Student: The site on HET-E-1 mixes greasy leucine and phenylalanine side chains with positively charged residues and exposed backbone. How can an 85-residue minibinder cover the nonpolar surface and still satisfy the polar groups around it?

The target sequence is MRLINVNTGSLETFFANIPPYAILSHTWGSDAEEVSYQDIQGGSTSKQGLGKLKFDGCCKQAKDDGYQYAWIDTCCIDNTNSVEVGEAINSMYRWYKEAAICYAFLSDASSGIETTFRKSRWFTRGWTLQELLAPVKLNFYDKDWQFLNSRTKCQAGFVPSDGIS

The starting binder is NLMKELKEKMKRLKELADEFVELASKWNKGADPYKMDDVYRKMDQTAIEILFIMLQDPEANKVGEELLKKLSEEFDKKMEEVKKQ

Predicted complex (target, then binder):
Amino acid sequence: MRLINVNTGSLETFFANIPPYAILSHTWGSDAEEVSYQDIQGGSTSKQGLGKLKFDGCCKQAKDDGYQYAWIDTCCIDNTNSVEVGEAINSMYRWYKEAAICYAFLSDASSGIETTFRKSRWFTRGWTLQELLAPVKLNFYDKDWQFLNSRTKCQAGFVPSDGIS
Amino acid sequence: NLMKELKEKMKRLKELADEFVELASKWNKGADPYKMDDVYRKMDQTAIEILFIMLQDPEANKVGEELLKKLSEEFDKKMEEVKKQ
């Protein structure tokens, strides 16, 4: 499994002992806008707009929540490798399930306008089931990474000693 | 009553999930991909309806989380059993 180090922006590969990580749920923009595996491997941050906002905001949110790693499908899967893509699709439900938290990024929502949350395309894009059901904790964020809502409002129980609630 | 509505939609979601598992078990024997997609879309819609109930009420949120976790675990287990066939 390949993860983003949220402090360096670099990719790190884990074969076992997967560290706690945040996982992004989002609706894809154009390929030119999304931050890709190749962009990170090349050390390039030439992408601008929504894809850059999602990448930087996801890393910042994960860091603020006390995680060192994040997963974003456009970054963590080499889309030019059809074998890797096939293996990732087969593993993706498990990766959402095993994540410490899922961030649902709603590019068409605003925290100042309540009705935009319920009308988001995130709820109609399809393939929502694995990203809605699998995560143990699911938080929704708007286009500016402002908190909108949580599926997991009343999570009681013991917090691990490494400090994420 | 939101709690009654939640439990009815959870029952519906479980029925759809069981239907999807059965269709998936027949994948190598000519399962209908359009019907599998249709069942999956209905599961997705039902799950979103459950979410919006859970967002309205703290008790519905608590109960919904517990029921979704159980359903997710049961569905995952059944799908893994299908993959072994």

Tutor: All structures and binding effects here come from computation, and none has been measured. The binder's second helix lays I48, L51, F52 and L55 against a patch that includes target F117, F123, L132 and F140. Its third helix reaches the target loop from R151 to K153, and also target Y93. Each mutant is compared with the template, meaning the best design so far, and every replacement is in the binder.

Student: What does E65Q do?

Tutor: Predicted affinity falls sharply. Binder E65, in the third helix, forms a salt bridge with target R151 and rests against R151 and T152. Glutamine has nearly the same shape but no charge, and the mutant has no reliable docked position. Losing the ion pair may matter in this particular arrangement of the two proteins.

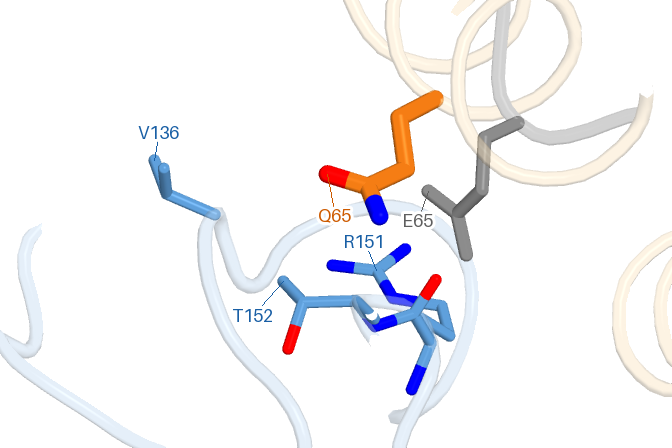
E65Q near target V136, R151 and T152, with the old side chain in gray, the new one in orange and target residues in blue. Throughout, dashed lines are the polar contacts of just the one model drawn; the description keeps to bonds found in a majority of the models.

Student: And L55Y, in the second helix?

Tutor: It is predicted to destabilize the complex severely. The leucine touches target F117 and N149, while its backbone hydrogen-bonds to target K153. With tyrosine, the binder's placement becomes uncertain. The longer, rigid ring may crowd this spot and disturb the backbone bond as well.

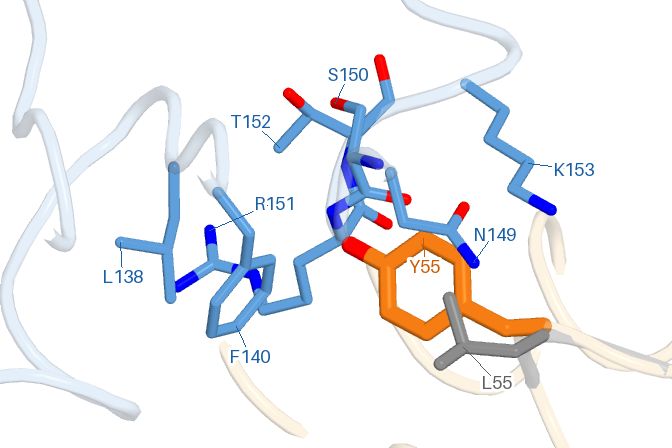
L55Y laid onto the template's pose, near target F140, N149 and K153.

Student: What about F52Y?

Tutor: Predicted binding is greatly reduced. Binder F52 lies against target F117, R118 and F123. Tyrosine adds only a hydroxyl, yet no convincing complex emerges. A hydroxyl needs both room and a hydrogen-bond partner, so I infer that this aromatic patch prefers a wholly nonpolar ring.

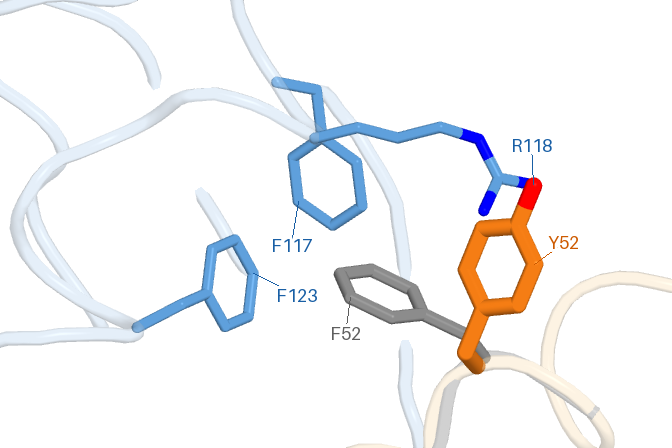
F52Y laid onto the template's pose, beside target F117, R118 and F123.

Student: How does L51Y fare?

Tutor: Its predicted affinity is far lower. Binder L51 sits among target F123, L132, F140 and R151, and the mutant cannot be placed with confidence. Such an enclosed position probably selects for shape, and tyrosine differs from leucine in size, flatness and polarity.

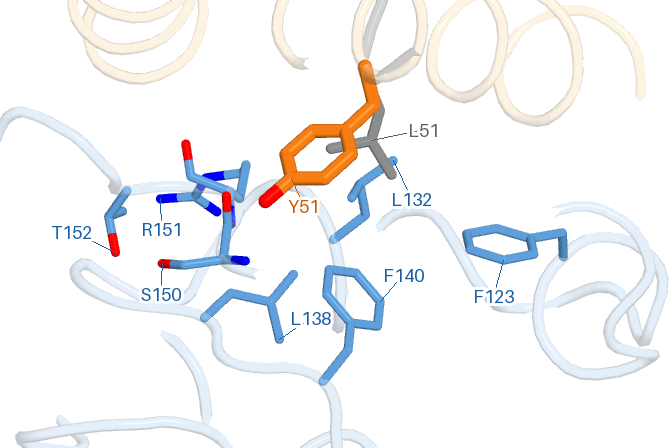
L51Y laid onto the template's pose, among target F123, L132, F140 and R151.

Student: Back in the third helix, what happens with E65W?

Tutor: This is predicted to weaken binding drastically. Tryptophan cannot keep the salt bridge to target R151, and no dependable binding geometry appears. Its large indole may also be hard to accommodate beside the loop, but charge and size change together, so their effects cannot be separated.

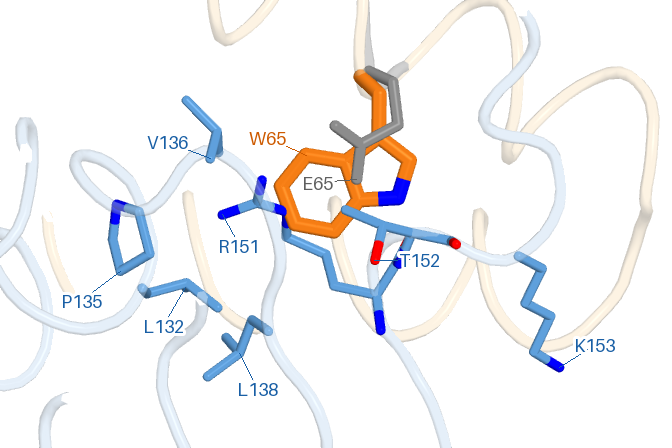
E65W laid onto the template's pose, near target V136, R151, T152 and K153.

Student: What comes of the pair L51I/N61D?

Tutor: Predicted affinity falls, and the docking is unresolved. Isoleucine branches closer to the backbone than leucine, which could spoil the fit against target F123, L132 and F140. Binder N61, early in the third helix, hydrogen-bonds to the backbone of target R151 and K153, and aspartate changes that chemistry. This mutant alone cannot tell us which replacement is responsible.

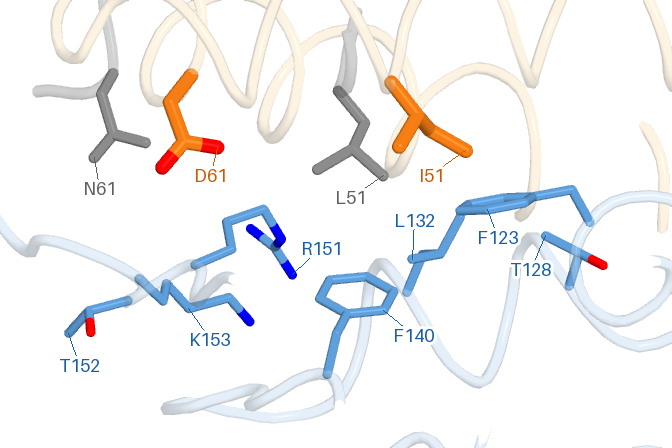
L51I/N61D with target F123, L132, F140, R151 and K153.

Student: And N61D by itself?

Tutor: Predicted binding is reduced by a wide margin, again without a trustworthy pose. Asparagine can both donate and accept hydrogen bonds, whereas a carboxylate only accepts and would repel a backbone carbonyl. That may outweigh any attraction to the positive side chains of target R151 and K153. Why the pair with L51I suffers less is not evident from the contacts.

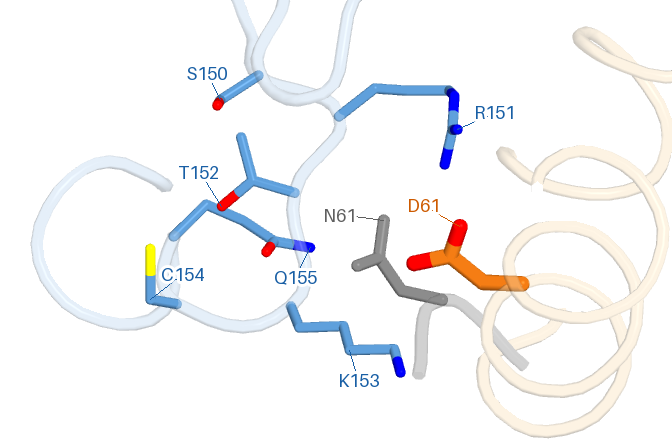
N61D beside the target stretch from S150 to Q155.

Student: What is the effect of M43W?

Tutor: It is predicted to destabilize the complex. Binder M43, in the second helix, leans on target L129, and the tryptophan version finds no well-defined position. Both residues are hydrophobic, but methionine can bend around a neighboring leucine in a way that a broad indole probably cannot.

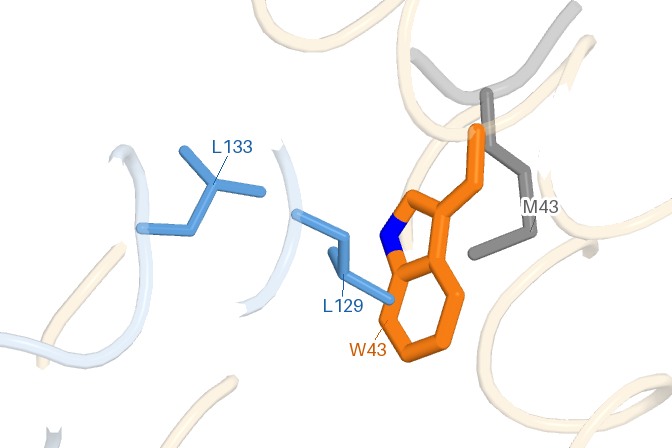
M43W near target L129 and L133.

Student: How about I48M/L51V?

Tutor: Predicted affinity drops steeply. Binder I48 and L51 both contact target F123, with L51 also reaching L132 and F140. Methionine is more flexible than isoleucine, and valine is shorter than leucine, so the packing may loosen. The model of this complex is too uncertain to show that, and neither replacement can be blamed individually.

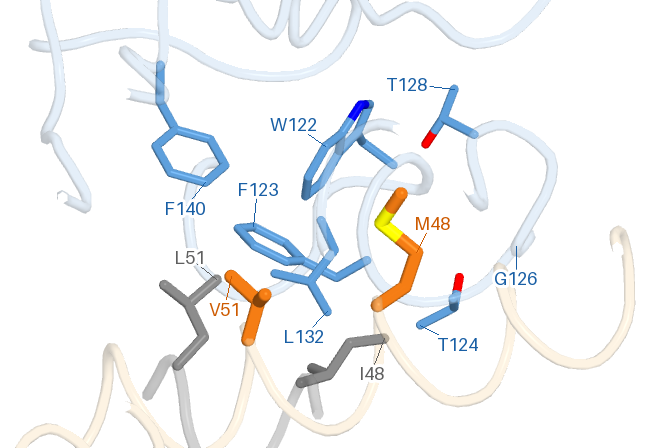
I48M/L51V with target F123, T128, L132 and F140.

Student: What does D44R/N61E give?

Tutor: The pair is predicted to weaken binding greatly, and no credible pose remains. Binder D44, in the second helix, hydrogen-bonds to the backbone of target T128 and L129, and arginine reverses its charge. Glutamate at 61, like aspartate, removes a donor beside the backbone of target R151 and K153. Either change could matter on this evidence.

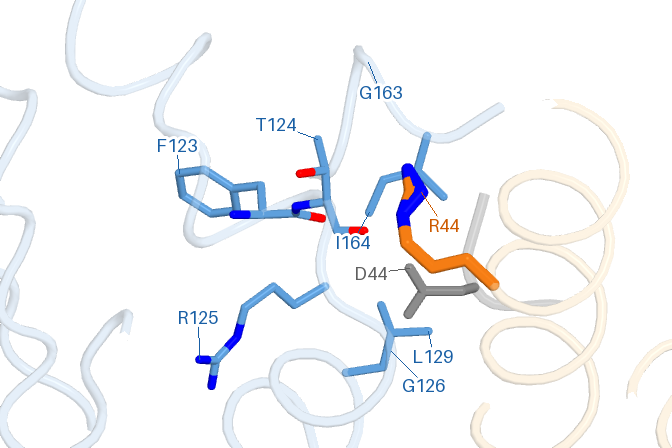
The D44R replacement of D44R/N61E, near target F123, T124, R125, G126 and L129.

Student: And D44R alone?

Tutor: Predicted affinity rises, and this mutant becomes the template. The aspartate's backbone bonds give way to a hydrogen bond from R44 to the backbone of target R125, while the long side chain lies along target T128 and L129. Arginine's reach and its ability to donate to a carbonyl plausibly suit this spot.

Elsewhere, binder Y40 trades contact with target W127 for packing and a hydrogen bond with Q130. Binder S72 gains a bond to the backbone of target L133, which binder L68 no longer touches. The result also points to N61E as the harmful half of the previous pair.

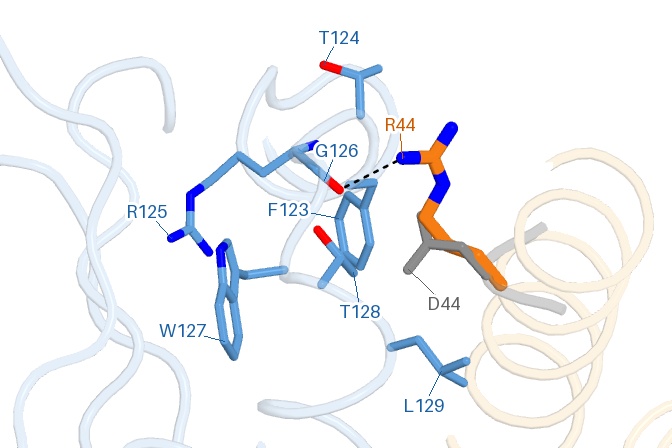
D44R beside target R125, T128 and L129.

Student: On that template, what does E65F do?

Tutor: It is predicted to strengthen binding, so D44R/E65F is now the template. The salt bridge to target R151 and the hydrogen bond to T152 disappear, and the phenylalanine rests against target T152 and K153. The whole binder shifts: its F20 meets target L129 and L133, its Y34 meets target I89, and its N61 lets go of the loop.

The new nonpolar contacts may repay the lost polar ones, so a charge at 65 is not indispensable. Glutamine and tryptophan were tried with D44 present, which prevents a clean comparison with phenylalanine.

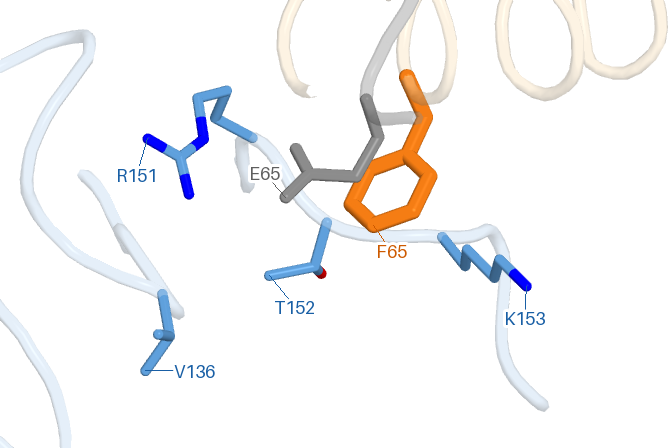
E65F near target V136, R151, T152 and K153.

Student: What happens with F65E/F75Y?

Tutor: Predicted binding is improved, and this becomes the template, with R44 retained. The restored E65 regains its salt bridge to target R151 and hydrogen-bonds to both the side chain and backbone of T152. In the third helix, Y75 keeps the phenylalanine's contacts with target Y93, L129, Q130 and L133, and adds a hydrogen bond to Q130.

Binder N61 bonds to the backbone of target R151 again, binder L51 gains contact with target L132, and binder Y40 leaves target Q130. Binder R44 picks up packing with target R125 and loses it with T128. This step combines two replacements, but the result differs from the D44R mutant only by F75Y, which supports a benefit from tyrosine. Its hydroxyl has a polar partner within reach, which may be what F52Y lacks.

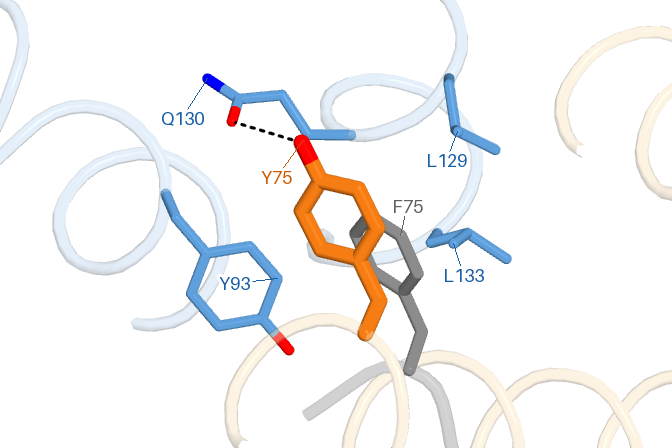
The F75Y replacement of F65E/F75Y, among target Y93, L129, Q130 and L133.

Student: What about Y40H?

Tutor: Predicted binding is essentially unchanged, and the template keeps Y40. Histidine, here in the second helix, still touches target G126 and L129 but lacks tyrosine's hydrogen bond to the G126 backbone. The bond from binder Y75 to target Q130 also goes. Meanwhile binder M36 reaches target W127, and binder R44 contacts target G126 and bonds to the backbone of F123. These gains and losses may roughly cancel.

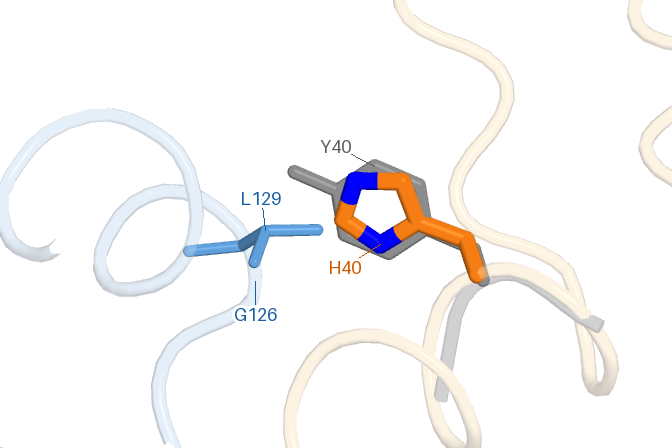
Y40H beside target G126 and L129.

Student: How does F52D turn out?

Tutor: Predicted affinity is much lower, with no settled pose. Aspartate might seem a partner for target R118, but it removes the ring that covers target F117 and F123 and puts a charge beside them. As with F52Y, the likely lesson is that this position needs nonpolar surface.

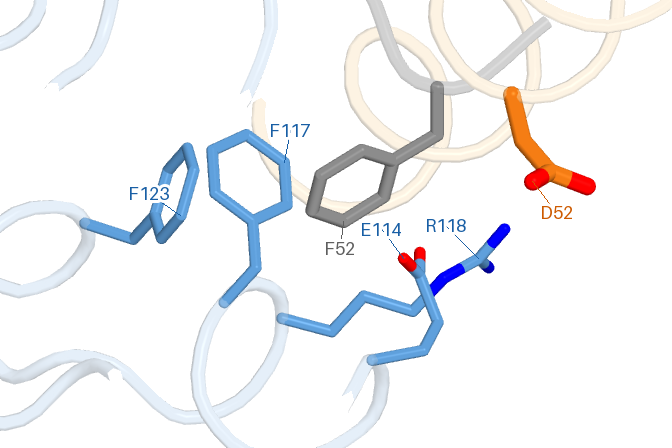
F52D laid onto the template's pose, near target E114, F117, R118 and F123.

Student: And S25K?

Tutor: Predicted affinity stays about the same, so the replacement is not kept. Position 25 is in the binder's first helix, and neither serine nor lysine makes a lasting contact with the target there.

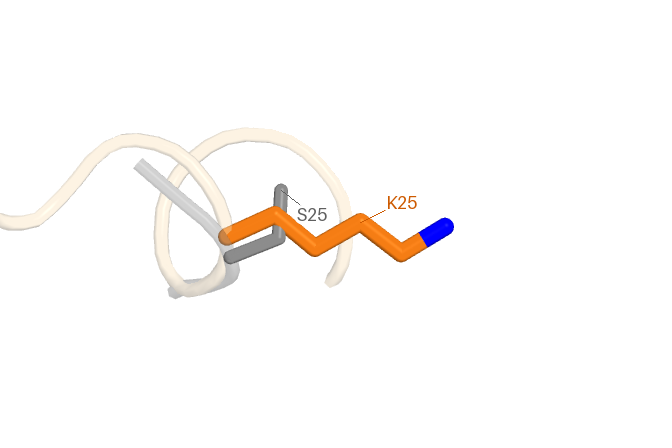
S25K, with no target residue close enough to be drawn.

Student: Which design comes out best overall?

Tutor: The one carrying D44R/F75Y. Its predicted affinity is far higher than that of the starting binder, and its interface is modelled with confidence.

Its sequence is NLMKELKEKMKRLKELADEFVELASKWNKGADPYKMDDVYRKMRQTAIEILFIMLQDPEANKVGEELLKKLSEEYDKKMEEVKKQ

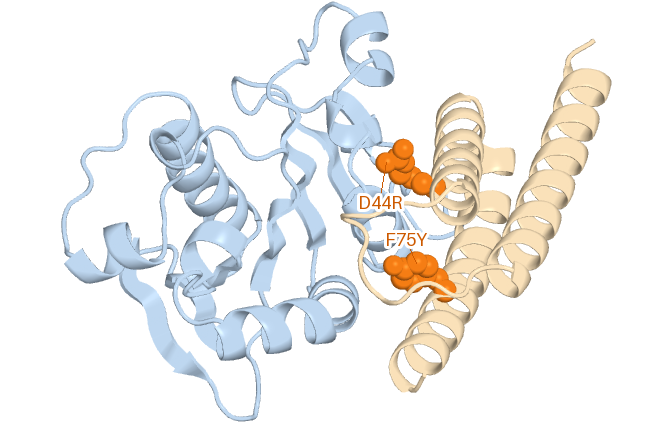
The whole final complex, with the target in pale blue, the binder in pale orange and the side chains that differ from the start as orange spheres.

Student: So what does this target want from a binder?

Tutor: The predictions favor a closely fitted nonpolar face on the binder's second helix: L51 among target F123, L132 and F140, F52 against target F117 and F123, and L55 beside target F117. Binder I48 adds to that face, and flexible M43 covers target L129.

Around it, they favor polar groups with specific partners. Binder R44 reaches the backbone of target T124 and R125, and neutral N61 bonds to the backbone of target R151 and K153. Binder Y75 combines ring packing with a hydrogen bond to target Q130. Glutamate at 65 pairs with target R151, although phenylalanine is accommodated in a shifted pose when R44 is present. Binder position 40 accepts histidine as well as tyrosine, and position 25 accepts lysine.

The predictions argue against tyrosine at binder positions 51, 52 and 55, aspartate at 52, tryptophan at 43 and either acid at 61. Glutamine and tryptophan at 65 are also disfavored, at least in the starting binder.